Substitutions in an antibody Fv against a Leptospira anti-sigma factor antagonist

The target was an anti-sigma factor antagonist from Leptospira: MSGKERVVISLNYEVLNGDHENLRAFLNSHLEGSPSLVVLDLQEVQVLTSIALGALVAFANRLRSQGTRLETVNVSPKLLEIIKIVSLDQTLGIR

The starting Fv, numbered sequentially along each chain, was: VH: EVQLVQSGAEVKKPGESLKISCKGSGYSYDDLVIGWVRQMPGKGLEWMGIILLGLSKTRYSPSFQGQVTISADKSITTAYLQWSSLKASDTAMYYCARIDLGSGPIAFDLWGQGTLVTVSS VL: DIVMTQTPLSSPVTLGQPASISCRSSQSLLNSNGFTQLSWLQQRPGQPPRLLIYEASNRASGVPDRFSGSGAGTDFTLKISRVEAEDVGVYYCMQYLQAPWTFGGGTKVEIK

Computed backbone of the complex, before any changes:
Amino acid sequence: MSGKERVVISLNYEVLNGDHENLRAFLNSHLEGSPSLVVLDLQEVQVLTSIALGALVAFANRLRSQGTRLETVNVSPKLLEIIKIVSLDQTLGIR
Amino acid sequence: EVQLVQSGAEVKKPGESLKISCKGSGYSYDDLVIGWVRQMPGKGLEWMGIILLGLSKTRYSPSFQGQVTISADKSITTAYLQWSSLKASDTAMYYCARIDLGSGPIAFDLWGQGTLVTVSS
Amino acid sequence: DIVMTQTPLSSPVTLGQPASISCRSSQSLLNSNGFTQLSWLQQRPGQPPRLLIYEASNRASGVPDRFSGSGAGTDFTLKISRVEAEDVGVYYCMQYLQAPWTFGGGTKVEIK
């Protein structure tokens, strides 16, 4: 059982600017291997809409309910400031 | 063209409930943080809290936590400030203001016209 | 809570002369990302507040260049190079580094 214990999901504007249902489906497709850790990589993203942010929060809550750890990495300085203003940095596991 | 329009002045008695509104127009409201600010007669400004409209995610000043409810209805691009039981000390001008997370500065760059709430016997 | 202290309380100014308003915070307003989380607001008589300056020194859209902000750390200044009649009102500094977000007590600018 040397399956995936860690999955990296690289987000970009093509995925984030799609509709909410498509973004949710994209995120959830990475859970098929039942990973113990999911890493959201925001290297290609400087801003998030409220809709995209909401989808990431819903995903984070789903992972928490399943006992799966979440980390979010490569968050730009401006985006990090926005996330902190709305108090979502802990929810999203900002590293 | 872009504005925050607040509901009209209110005259209430102690113990009554009240819900005042702040409606945005001119573009998508989902990416906005709306803050509520109190100005008591002849006094300065006090931050009451904020809400991210798209998620209804709130953050309160400790002085106002449990004293008011901040909420939103994103379908009509509106934030609310609500009291379950008004006190005479709630007599004040209440402003809403925005931070536009999609563009513009990280600052309260647009303010509503204010809602005067008078609570007296 | 971060305490914001403004001086002077009142600034009577002759038309066309400069005005200078001071704001001091009880701790540094520099965030971990290098941004200074201080705004200046103007409230004309009978009107809502209006943003003048954000991040200590950046003028908001539509604000005349006679307004300038400066300072870092805990000491900040708003200057009006040539006061006009429309500049009458109360000016507030505001920090948004740390909740609760807090305002200075205000400085009334008036024409003498």

All structures and outcomes here are model predictions, and none has been checked by experiment.

The first variant changed L to N at VH position 55, N to H at VL 33 and F to K at VL 35. Computed binding went down. VH L55 had rested against target L53 and G54, while VL N33 had hydrogen bonded to the backbone of target P77. The variant had no reliable pose, so the cost of losing a hydrophobic contact is only an inference.

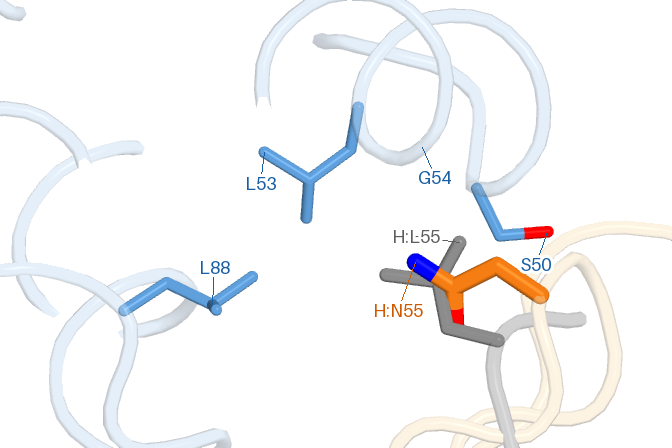
VH L to N at 55 near target S50, L53, G54 and L88, with the old side chain gray, the new one orange and target residues blue. Only one of the repeated predictions is pictured each time, with dashes for its possible hydrogen bonds; a bond that most other predictions lack is treated as absent in the text.

With D to R at VH 31, G to H at VH 54, L to V at VH 101 and G to N at VH 104, computed binding fell. Originally VH D31 touched target T49 and VH L101 lay against target I82. Valine may have been too short to reach, but the new contacts could not be established.

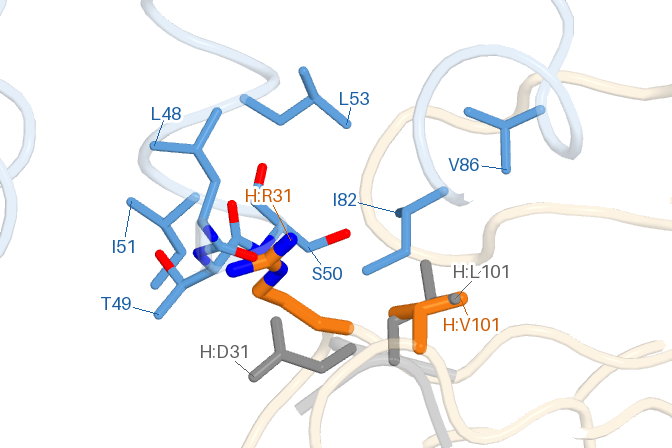
VH L to V at 101 and D to R at 31, overlaid on the earlier pose near target T49, S50 and I82.

Combining D to H at VH 31, L to H at VH 55 and F to Y at VL 35 also lowered computed binding. The variant's placement was uncertain, though histidine is plausibly a poorer partner than leucine for nonpolar target L53.

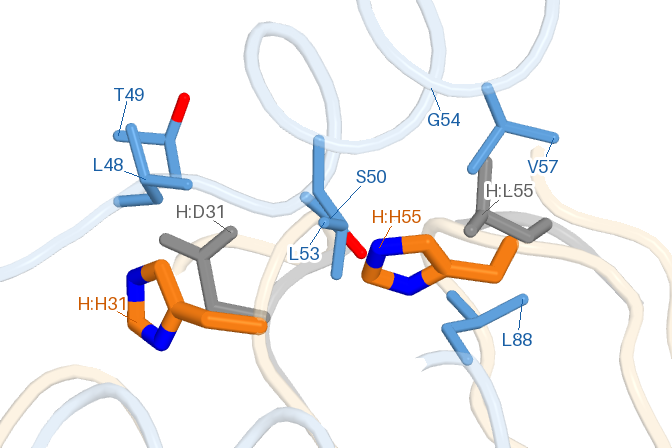
VH L to H at 55 and D to H at 31, overlaid on the earlier pose near target T49, L53 and G54.

Next came K to Q at VH 57, N to Q at VL 33 and Q to S at VL 37. Computed binding held about level, and the starting design remained the current lead. VH Q57 kept the lysine's contact with target L88 and traded S87 for packing and a backbone hydrogen bond at V86. VL Q33 lost the hydrogen bond to target P77 but reached L80, and VL S37 gave up a faint contact with target E81. Gains and losses may have cancelled.

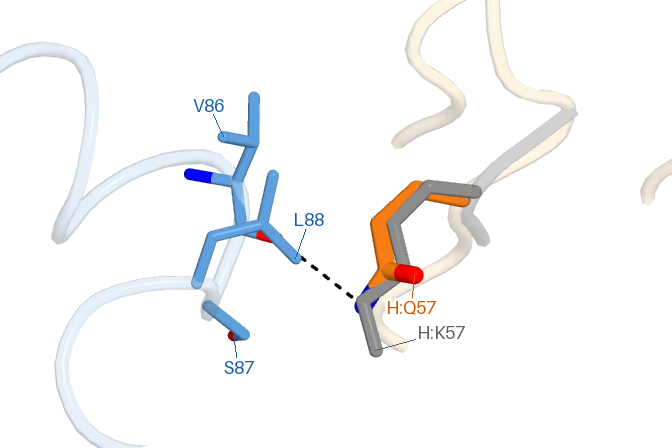
VH K to Q at 57 beside target V86, S87 and L88.

Substituting D to Y at VH 31, L to T at VH 55 and R to Q at VH 59 sent computed binding down. VH R59 had hydrogen bonded to target S87 and the backbone of K84 and I85. A shorter, neutral glutamine probably could not span that network, although no dependable structure confirmed it.

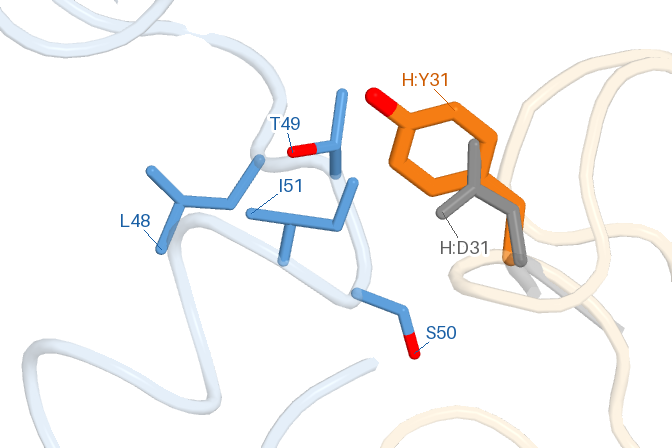
VH D to Y at 31, overlaid on the earlier pose near target L48, T49, S50 and I51.

Another variant carried D to F at VH 30, L to H at VH 52, K to S at VH 57 and S to K at VL 32. Its computed binding dropped. VH L52 and K57 had covered target V86, S87 and L88. Histidine and serine may have covered them less well, but the pose was unresolved.

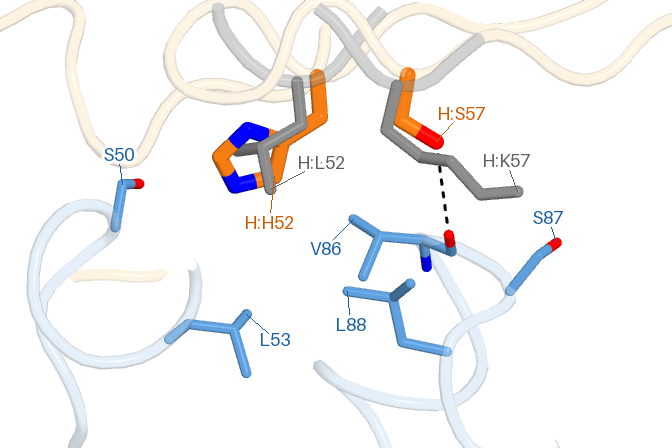
VH L to H at 52 and K to S at 57 near target L53, V86, S87 and L88.

For L to S at VH 52, L to D at VH 55, K to S at VH 57 and F to N at VL 35, computed binding again went down. No convincing complex emerged. Small polar residues replaced the leucines facing target L53 and V86, which would be expected to bury less hydrophobic surface.

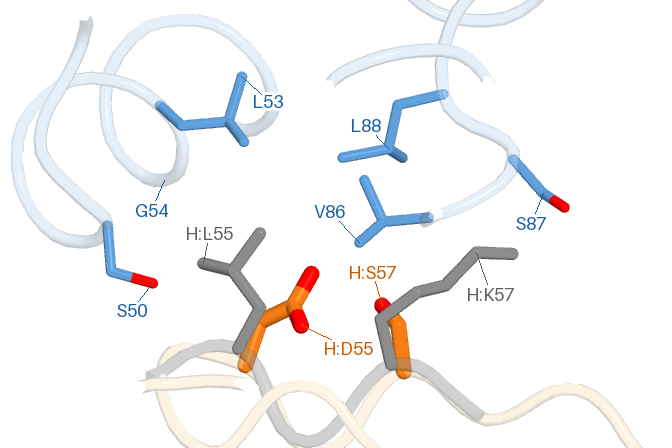
VH L to D at 55 and K to S at 57, overlaid on the earlier pose near target L53, V86 and L88.

Changing G to A at VH 54, I to R at VH 106 and Q to T at VL 37 reduced computed binding. VH I106 had sat against target E81 and I82. Arginine could in principle pair with the glutamate, but it would also put charge beside the isoleucine. The geometry was too uncertain to say what happened.

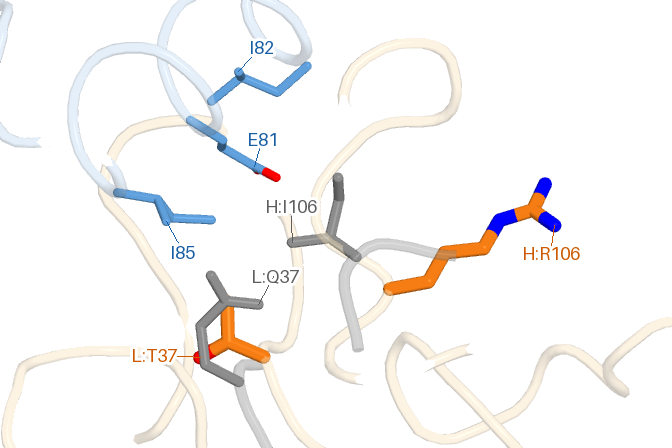
VH I to R at 106 and VL Q to T at 37 near target E81, I82 and I85.

With L to Y at VH 52, G to E at VH 104 and W to R at VL 101, computed binding declined. VL W101 had covered target I85, so losing its ring is one possible cause. No trustworthy pose was available to weigh this against the other substitutions.

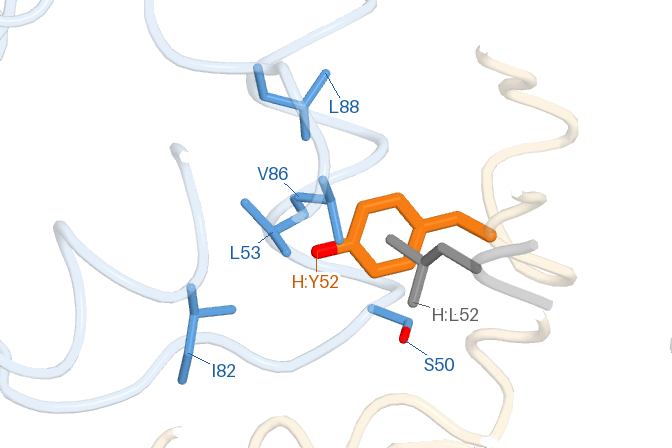
VH L to Y at 52 among target S50, L53, I82, V86 and L88.

L to Y at VH 52 was then combined with N to Q at VL 33 and F to I at VL 35. Computed binding went up, and this became the current lead. The larger VH Y52 kept target V86 and also reached L53. VL Q33 exchanged the hydrogen bond to target P77 for packing across P77 and L80, while VL I35, like the phenylalanine, only grazed target E81. Elsewhere, VH R59 settled against target S87, and VH I106 shifted from target I82 to I85. Broader packing probably helped, and tyrosine's earlier appearance in a losing combination had evidently not ruled it out.

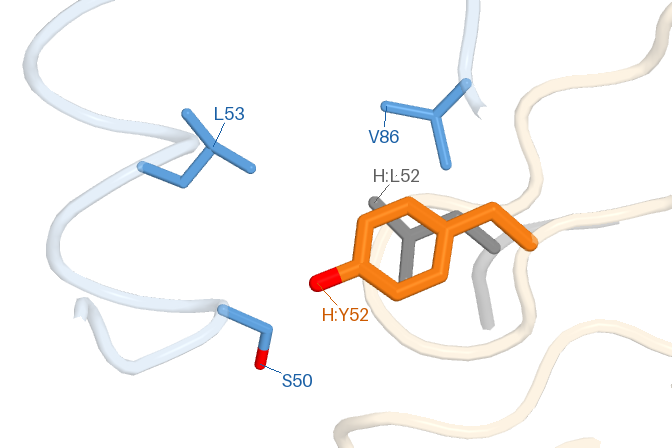
VH L to Y at 52 beside target S50, L53 and V86.

On that background, VH received D to A at 30, L to P at 53, K to I at 57 and G to L at 102. Computed binding rose sharply, and all four were carried forward. VH L102 met target T49, where glycine had made no lasting contact. VH I57 lost the lysine's hydrogen bond to the target V86 backbone but offered L88 a nonpolar partner. VH A30 still only brushed target S50, and VH P53 stayed off the target. Meanwhile the unchanged VH D31 gained packing against target T49 and hydrogen bonds to S50, perhaps through reshaped loops. No single substitution can take the credit.

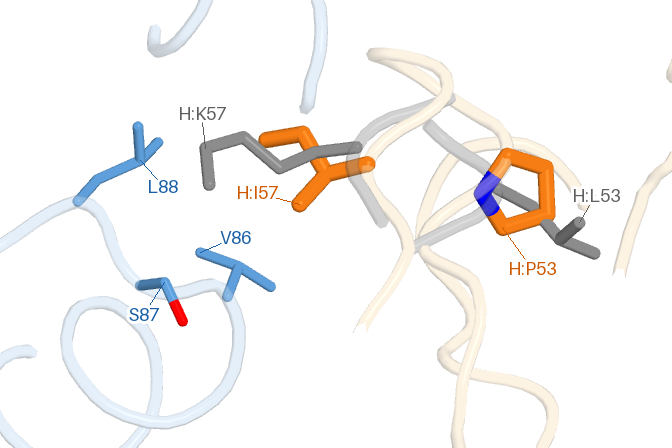
VH K to I at 57 and L to P at 53, with target V86, S87 and L88.

In VL, N to S at 31, Q to S at 37 and Y to N at 96 raised computed binding, giving a new current lead. VL S31 hydrogen bonded to target E81, which the asparagine had hardly reached, as VL 37 gave up its own bond to that residue. VL N96 lightly touched target I85. VL E55 also no longer sat close to target E81, so relief of charge repulsion may have contributed.

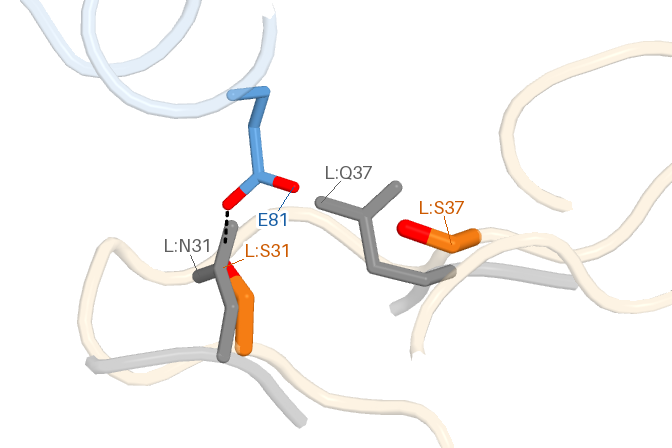
VL Q to S at 37 and N to S at 31 around target E81.

The next variant had G to K at VH 54, L to M at VH 55, S to W at VL 31 and I to W at VL 35. Computed binding fell steeply. In the current lead, VL S31 bonded to target E81 and VL I35 fitted against target P77 and E81. Two tryptophans may have crowded that spot, though the variant could not be placed reliably.

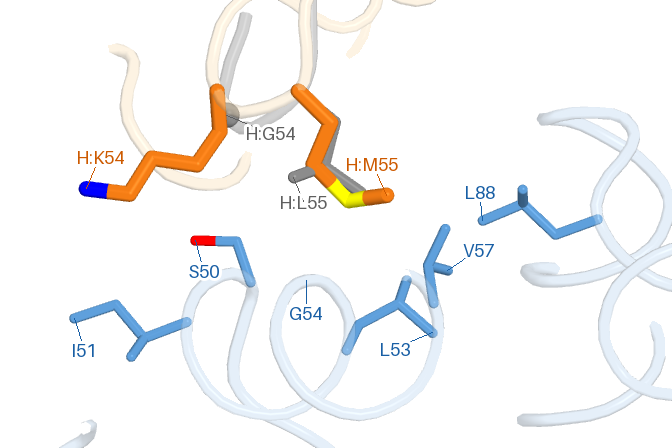
VH L to M at 55 and G to K at 54 near target S50, L53, G54 and V57.

Reverting Y to L at VH 52 and I to K at VH 57, together with L to E at VH 102, drove computed binding far down. VH L52 kept target V86 but lost S50 and L53. VH K57 moved from target L88 to V86 and S87, and VH E102 merely skimmed target V47 and T49. New contacts from VH A30 to target S50 and VH I50 to target I85 apparently did not make up for the lost packing.

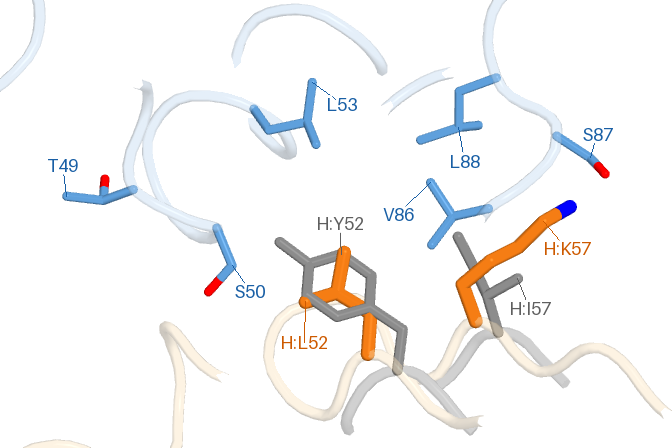
VH Y to L at 52 and I to K at 57 near target S50, L53, V86 and L88.

After the VH substitutions A to L at 30, D to T at 31, V to L at 33 and G to W at 104, computed binding went down a long way. VH D31 had hydrogen bonded to target S50, and the VH G104 backbone to target K78. Both may have been disturbed, but the new arrangement was unclear.

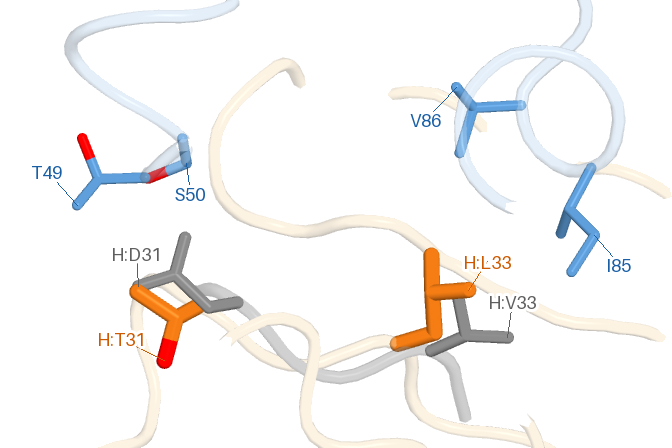
VH D to T at 31 and V to L at 33 near target T49, S50, I85 and V86.

L to F at VH 55, G to Q at VH 104 and I to W at VL 35 produced a large drop in computed binding. Both aromatics added contacts, VH F55 with target V57 and L88, and VL W35 with target K78. However, hydrogen bonds disappeared between VH 104 and target K78, VH R59 and target K84 and S87, and VL S31 and target E81. The extra bulk seems to have bought packing at the expense of polar contacts.

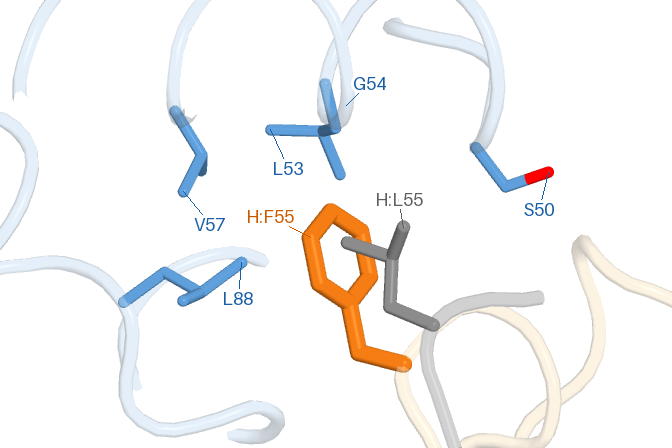
VH L to F at 55 among target L53, G54, V57 and L88.

The best design overall came from the twelfth variant, with computed binding far above the start: VH: EVQLVQSGAEVKKPGESLKISCKGSGYSYADLVIGWVRQMPGKGLEWMGIIYPGLSITRYSPSFQGQVTISADKSITTAYLQWSSLKASDTAMYYCARIDLLSGPIAFDLWGQGTLVTVSS VL: DIVMTQTPLSSPVTLGQPASISCRSSQSLLSSQGITSLSWLQQRPGQPPRLLIYEASNRASGVPDRFSGSGAGTDFTLKISRVEAEDVGVYYCMQNLQAPWTFGGGTKVEIK

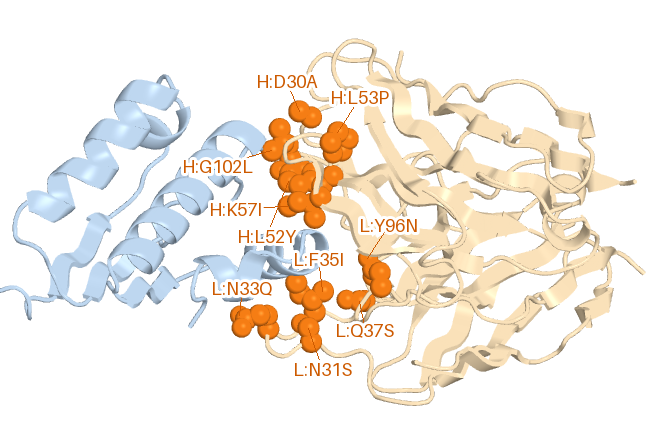
The final complex, with the target pale blue, the binder pale orange and side chains that differ from the start as orange spheres.

For this target, the predictions favored hydrophobic cover of its exposed helical surface. That meant tyrosine at VH 52, leucine at VH 55 and isoleucine at VH 57 over target L53, V86 and L88. Aliphatic VH L101 and I106 covered target I82, VH L102 met target T49, and aromatic VL W101 covered target I85. VL Q33 and I35 extended the packing around target P77.

Around this they favored specific hydrogen bonds: VH D31 to target S50, VH R59 to target K84, I85 and S87, the VH G104 backbone to target K78, and a small VL S31 to target E81, with acidic binder side chains kept away from that glutamate.

They disfavored combinations that made the hydrophobic positions small and polar or charged, put tryptophan at VL 31 or 35, or replaced VH D31, L55, R59 or G104. Because substitutions always came in groups, each of these preferences remains an inference.